# Mutating a nanobody against fungal prefoldin subunit 2

The target is prefoldin subunit 2: MSSAATQKPAQAAGQKRQLSEQEAAQLYQSRRSELQGIASKIGELEGEADEHKLVIDTLTEASKADPDRKCFRLIGGVLVERTVKEVLPALQTNLEGLKQILETLLKQYKQKESELQDFQREYAN

The starting nanobody is: QVQLVESGGGLVQPGRSLRLSCAASGYTISDQYMAWYRQAPGKQRELVASILSRGGTIYADSVKGRFTISRDNGKNTVYLQMNSLKPEDTAVYYCNVLLENYWGQGTQVTVSS

Here is the predicted structure of the unmutated complex.
Amino acid sequence: MSSAATQKPAQAAGQKRQLSEQEAAQLYQSRRSELQGIASKIGELEGEADEHKLVIDTLTEASKADPDRKCFRLIGGVLVERTVKEVLPALQTNLEGLKQILETLLKQYKQKESELQDFQREYAN
Amino acid sequence: QVQLVESGGGLVQPGRSLRLSCAASGYTISDQYMAWYRQAPGKQRELVASILSRGGTIYADSVKGRFTISRDNGKNTVYLQMNSLKPEDTAVYYCNVLLENYWGQGTQVTVSS
């Protein structure tokens, strides 16, 4: 009495529970690459945010003694004289925009990191 | 001086596509942080997509896989390709230069059956 092999399950798009060992390793590396890409974008934007925070802190201290104090800002490679009163609100607006994008990326990073950890636990067992 | 002009909005049925354009003048957008935001009636403005100075792209979860941001430096224009549109995508869409806080006037997208 030979039994029929049950090796022909229907191929369903998006079914990941039937991955071969080679497919699982490739998917793992793809997900690690996605995390690295998100981390690189976070680092780029954190650098911009940190620069903004430093300038904001410096100008905030300078403005306590003289709110009409002048400063210079590079706009398109041209040094432009502005007042601290003019520059601070613009920098604060820019920083808030950067923070909102960073928040989006951090949520996406945490979600992808959790998914990768779940994938790794499933496959390691 | 600096002007961002959005175009390509309109009324479409669910499942259809639109391509938004943001033409910049008085400002060179290459190597800049560009973004698309949207605001639906009664809601706060939200990030849709961004393209970073080095070309990296960022998408809100609600549009990931359906929308594509791109940049044509030769035309000084940023695009938002919107596929598989849903009623939830109905909003005014704004183009933005993040680090200079420049905004366009917006273009209306309405997705209605």

The site is mostly helical. On the target, Lys41, Glu44, Leu45 and Glu48 line one stretch, and Asn94, Gly97, Leu98, Ile101, Leu105 and Gln108 line another, with Arg73 on a nearby strand. The nanobody initially meets the first stretch mainly through CDR1 and CDR2, and the second mainly through CDR2 and CDR3.

Every structure and binding outcome here is computed, not measured. Numbering is sequential along each chain, with no antibody scheme. Each mutant is made from, and compared with, the running best, which at first is the starting nanobody.

## Glutamine 32 to valine, tyrosine 33 to leucine, glutamate 100 to leucine, asparagine 101 to aspartate

This mutant is predicted to bind far worse, with no reliable pose. Of the replaced residues, only CDR1's Tyr33 has substantial contacts, hydrogen bonding to target Glu44 and resting against Leu45. Leucine cannot make that bond, but four simultaneous mutations leave the cause open.

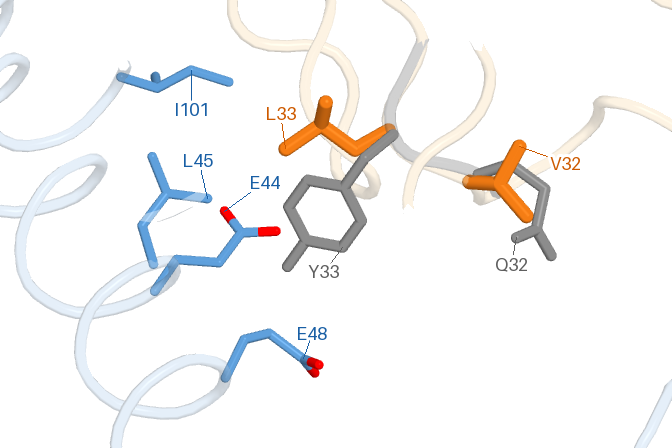
Tyrosine 33 to leucine and glutamine 32 to valine are overlaid on the earlier pose near target Glu44 and Leu45, with old side chains gray, new ones orange and target residues blue. Dashes in these pictures mark polar contacts in a single prediction; a bond that most other predictions lack is treated as absent in the text.

## Leucine 52 to phenylalanine, glycine 56 to tyrosine, leucine 98 to proline, leucine 99 to alanine

Predicted binding is again far worse, and the nanobody docks differently. In CDR2, Phe52 leaves target Lys41, Glu44 and Leu45 for Ala39, Ile42 and Tyr109, while Tyr56 meets Glu46 and Leu106. The new aromatic contacts apparently cannot replace the original interface, including the packing of both CDR3 leucines.

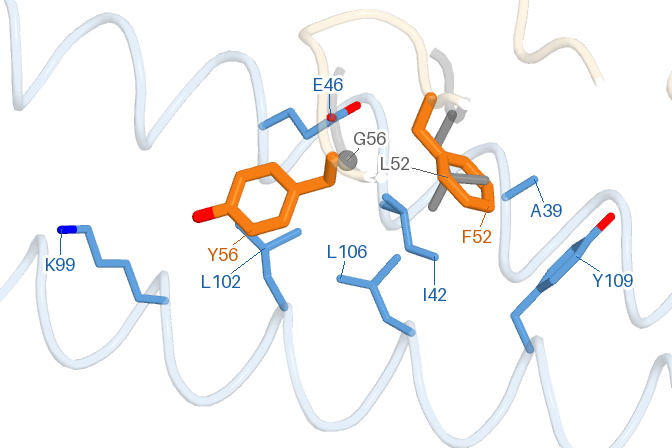
Leucine 52 to phenylalanine and glycine 56 to tyrosine appear near target Ile42, Glu46 and Tyr109, with the old binder laid onto the new pose.

## Serine 53 to histidine, leucine 98 to phenylalanine, leucine 99 to threonine, asparagine 101 to tyrosine

Together these are predicted to bind far worse, and no dependable pose emerges. The mutations replace Ser53, which hydrogen bonds to target Glu44, and reshape the leucines lying against target Gly97, Ile101, Glu48 and Leu98. Any of these could matter.

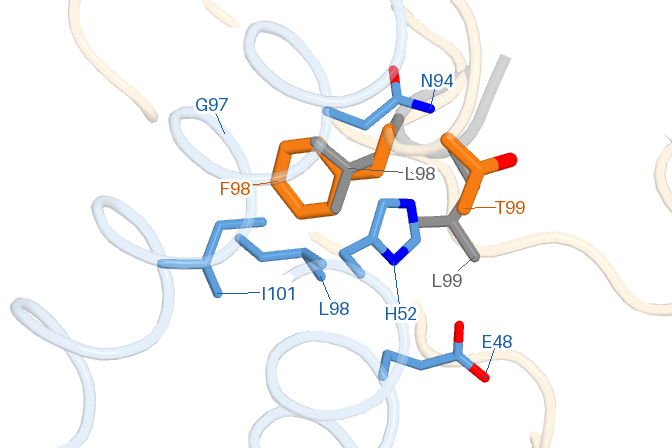
Leucine 98 to phenylalanine and leucine 99 to threonine are overlaid on the earlier pose near target Glu48, Leu98 and Ile101.

## Leucine 52 to valine, leucine 98 to glycine, leucine 99 to asparagine, glutamate 100 to aspartate

This combination is also predicted to bind far worse and cannot be placed confidently. Three leucines that pack against the helices shrink or turn polar, plausibly removing too much nonpolar surface.

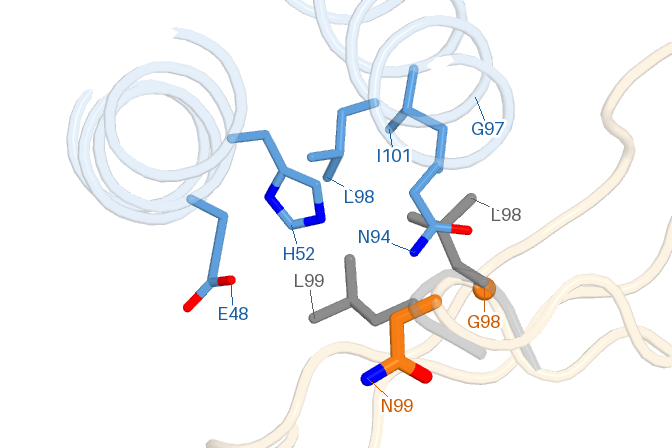
Leucine 99 to asparagine and leucine 98 to glycine are overlaid on the earlier pose near target Asn94, Gly97 and Leu98.

## Leucine 98 to isoleucine

The isoleucine mutant is predicted to bind better and becomes the running best. This CDR3 residue still packs against target Ile101, though less against Gly97. In CDR2, the backbones of Ser53 and Arg54 now hydrogen bond to target Glu44, replacing Ser53's earlier bond. Isoleucine branches closer to the backbone, which may reseat the nanobody slightly.

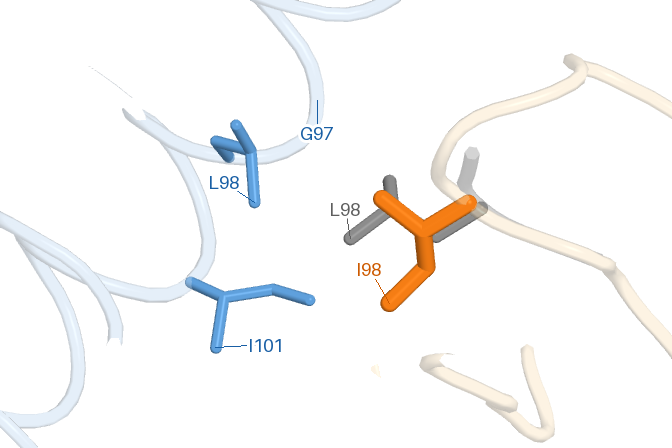
Leucine 98 to isoleucine is shown with target Gly97, Leu98 and Ile101.

## Tyrosine 33 to leucine, tyrosine 59 to asparagine, isoleucine 98 to leucine, leucine 99 to serine

The mutant is predicted to bind worse. Asn59 and Ser99 keep their backbone hydrogen bonds to target Gln108 and Asn94, since these need no particular side chain. However, Ser99 loses the packing against target Glu48, His52 and Leu98, and Leu33 loses the bond to Glu44. The previous gain is also reversed, and nanobody Lys64 approaches the like-charged target Lys112, so blame cannot be assigned.

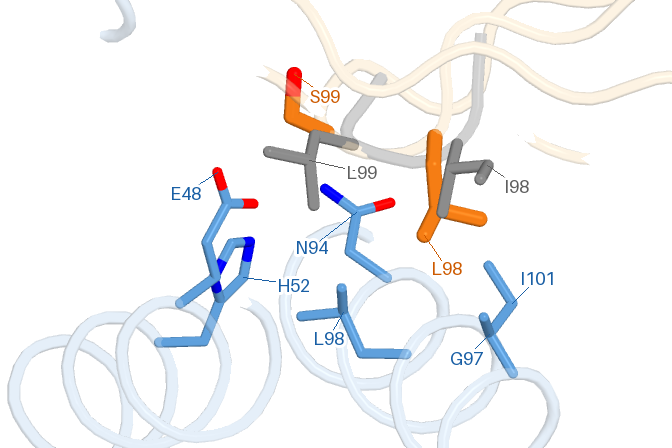
Leucine 99 to serine and isoleucine 98 to leucine are shown near target Glu48, His52, Leu98 and Ile101.

## Asparagine 101 to proline

Proline here is predicted to bind far worse, leaving no credible pose. Asn101 rests against target Thr93. Proline restricts the backbone and might distort this version of CDR3, but that one contact does not explain so large a loss.

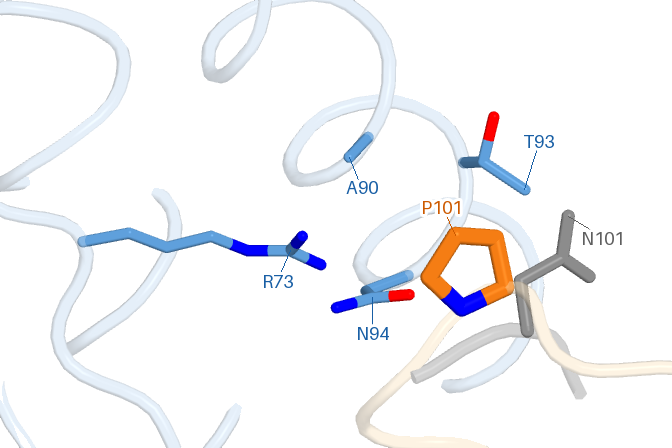
Asparagine 101 to proline is shown near target Arg73, Thr93 and Asn94.

## Arginine 54 to lysine

Predicted binding is about the same, so Arg54 stays. Both long, positive side chains lie against target Glu44, and the hydrogen bond comes from the CDR2 backbone, which probably makes them interchangeable.

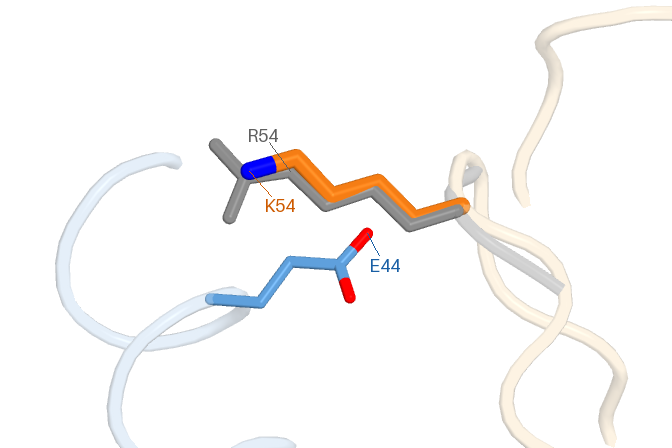
Arginine 54 to lysine is shown beside target Glu44.

## Glycine 26 to threonine, tyrosine 33 to arginine, serine 50 to phenylalanine, leucine 99 to asparagine

These four are predicted to bind far worse, without a trustworthy pose. Gly26 and Ser50 only graze target Gly76 and Ile101, whereas Tyr33 and Leu99 pack closely around Leu45, Glu48 and Leu98. Added bulk or lost nonpolar contact could be responsible.

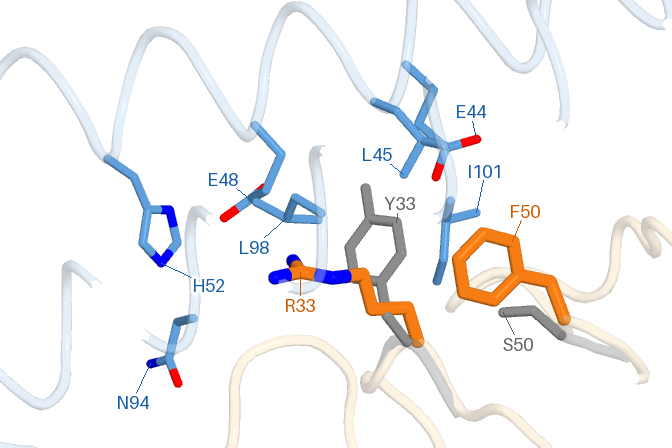
Tyrosine 33 to arginine and serine 50 to phenylalanine are overlaid on the earlier pose near target Glu44, Leu45 and Ile101.

## Tyrosine 33 to tryptophan

This single mutation is predicted to make binding far worse, and the pose becomes uncertain. Tyr33 fits against target Glu44, Leu45 and Glu48. Tryptophan's larger double ring may simply lack room there.

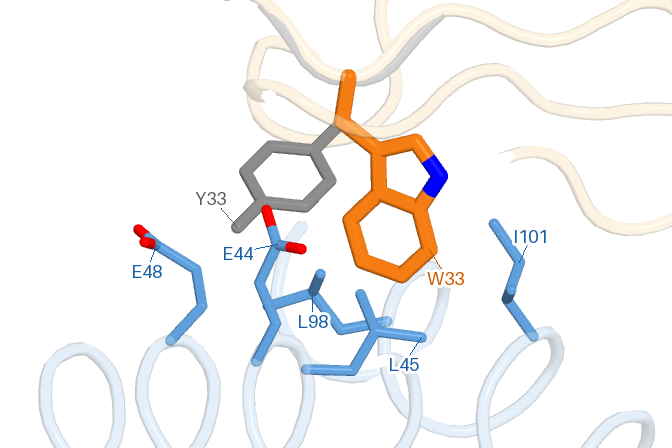
Tyrosine 33 to tryptophan is overlaid on the earlier pose near target Glu44, Leu45 and Glu48.

## Leucine 99 to arginine

The arginine mutant is predicted to bind far worse, with no convincing pose. A positive charge might seem to suit target Glu48, but Leu99 also packs against target His52 and Leu98. The spot appears to favor a compact nonpolar group.

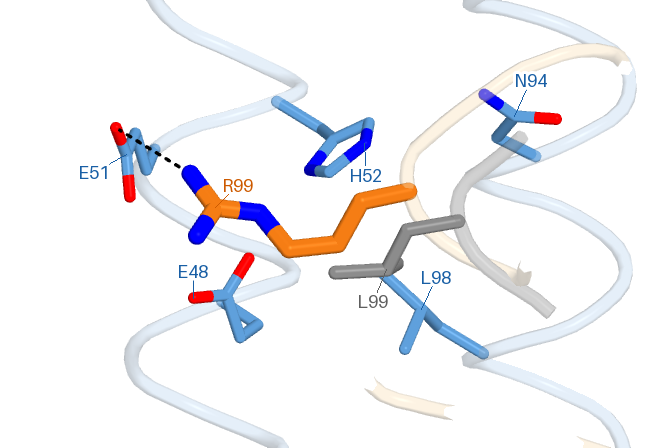
Leucine 99 to arginine is shown near target Glu48, His52 and Leu98.

## Asparagine 101 to alanine

With alanine, the nanobody is predicted to bind worse. Packing against target Thr93 dwindles to a glancing contact with Thr93 and Asn94, suggesting that a methyl group is too short.

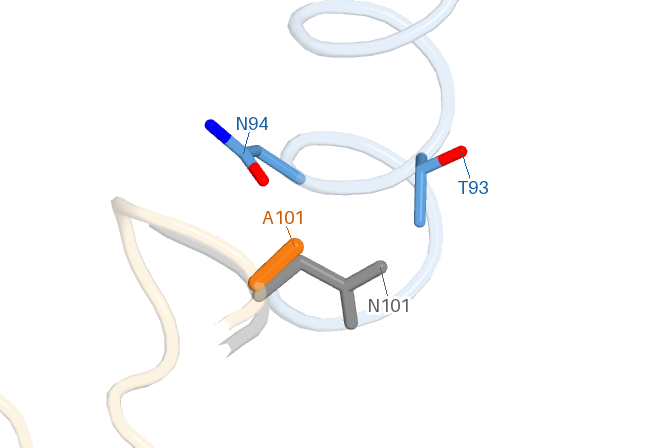
Asparagine 101 to alanine is shown with target Thr93 and Asn94.

## Isoleucine 58 to leucine, tyrosine 59 to glycine, leucine 99 to phenylalanine, asparagine 101 to lysine

This set is predicted to bind far worse and yields no reliable pose. It alters residues touching target Leu105, Gln108, Leu98 and Thr93 at once. Phenylalanine might crowd Leu99's niche, or glycine might loosen CDR2, but neither effect is isolated.

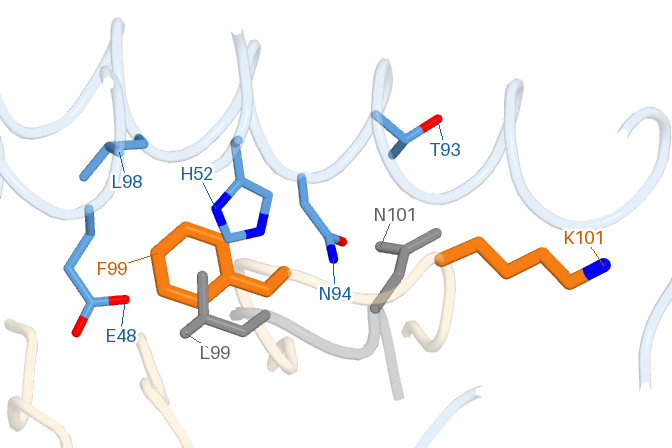
Leucine 99 to phenylalanine and asparagine 101 to lysine are shown near target His52, Thr93 and Leu98.

## Isoleucine 58 to valine

Valine is predicted to bind better and joins Ile98 in the running best. This CDR2 residue keeps its contact with target Leu105 and adds Ile101. In the framework, Tyr37 gains a hydrogen bond to target Gln100, and Leu47 settles against Ile101. Removing one methyl group may let the surfaces close together.

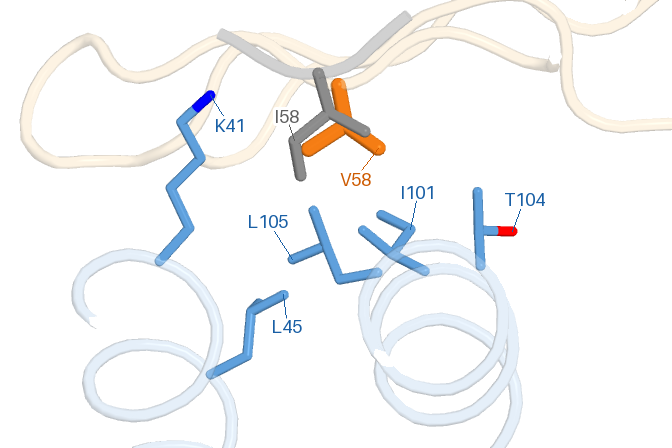
Isoleucine 58 to valine is shown near target Ile101, Thr104 and Leu105.

## Tyrosine 33 to isoleucine, threonine 57 to methionine, glutamate 100 to glycine, asparagine 101 to proline

The combination is predicted to bind better, and all four mutations enter the running best. Ile33 gives up the hydrogen bond to target Glu44 and only brushes Leu45, Leu98 and Ile101. Met57 keeps the backbone bond to target Lys41. Gly100 trades a salt bridge with target Arg73 for a backbone hydrogen bond, Pro101 rests on Thr93, and nanobody Leu99 adds packing against Asn94.

Proline alone was strongly unfavorable earlier, so context matters. A flexible neighboring glycine may accommodate it, although no single mutation can be credited.

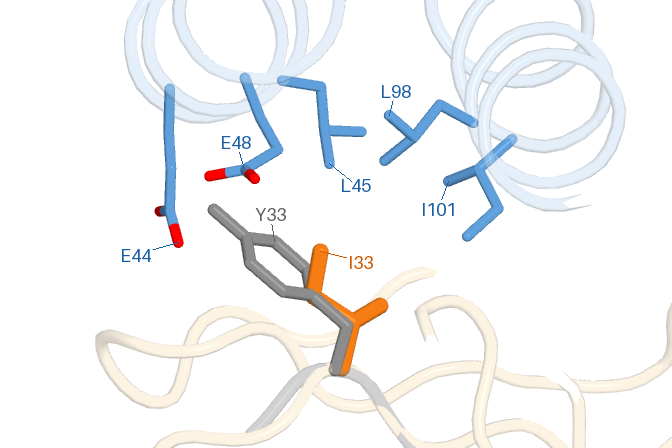
Tyrosine 33 to isoleucine is shown near target Glu44, Leu45, Leu98 and Ile101.

## Leucine 99 to aspartate

Aspartate is predicted to bind far worse and is not kept. It hydrogen bonds to target His52, and its backbone to Arg73 and Asn94, but it loses leucine's packing and brings a negative charge close to Glu48. Nanobody Pro101 also loses its packing against target Thr93. The added bonds apparently cannot offset these costs.

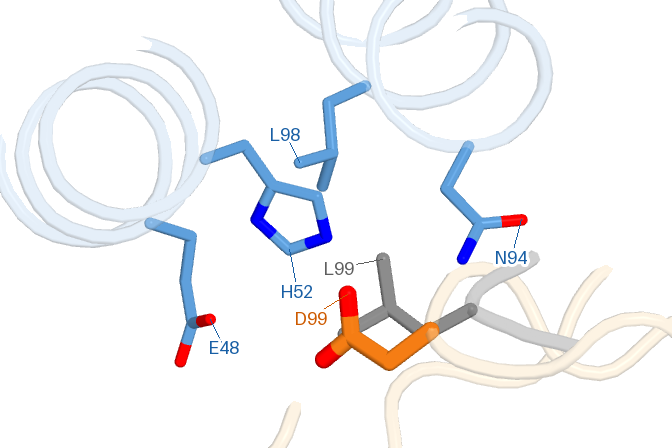
Leucine 99 to aspartate is shown with target Glu48, His52, Asn94 and Leu98.

## The final design and what the target favors

The best design overall is: QVQLVESGGGLVQPGRSLRLSCAASGYTISDQIMAWYRQAPGKQRELVASILSRGGMVYADSVKGRFTISRDNGKNTVYLQMNSLKPEDTAVYYCNVILGPYWGQGTQVTVSS

It carries Ile33, Met57, Val58, Ile98, Gly100 and Pro101, has a confidently modelled interface, and is predicted to bind far better than the start.

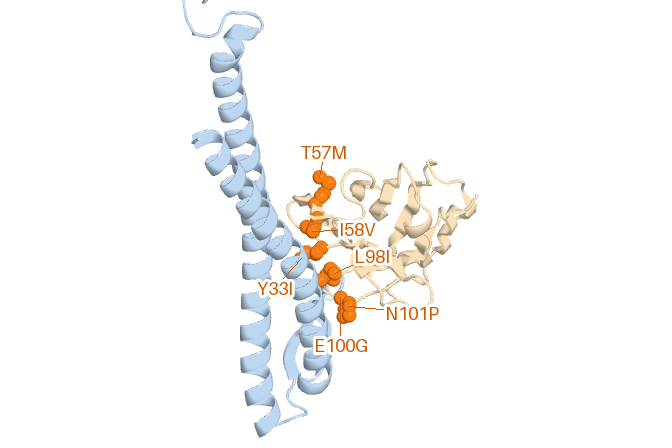
The final complex shows the target in pale blue and the binder in pale orange, with side chains that differ from the start as orange spheres.

The predictions favor modest aliphatic side chains against the target's helices. Nanobody Leu52 covers target Leu45, Val58 and Ile98 meet target Ile101 along with framework Leu47, and Leu99 fits among target Glu48, His52, Asn94 and Leu98. Every mutant replacing Leu99 fares worse.

Polar recognition comes largely from the nanobody's backbone, with positions 53 and 54 bonding to target Glu44, 57 to Lys41, 59 to Gln108, 99 to Asn94 and 100 to Arg73. Framework Tyr37 and Asp61 add bonds to target Gln100 and Gln108. Position 54 accepts arginine or lysine.

The predictions disfavor either charge at position 99, tryptophan at 33 and alanine at 101. Ile33, Met57, Gly100 and Pro101 are supported only as a group, and Pro101 is best avoided on its own.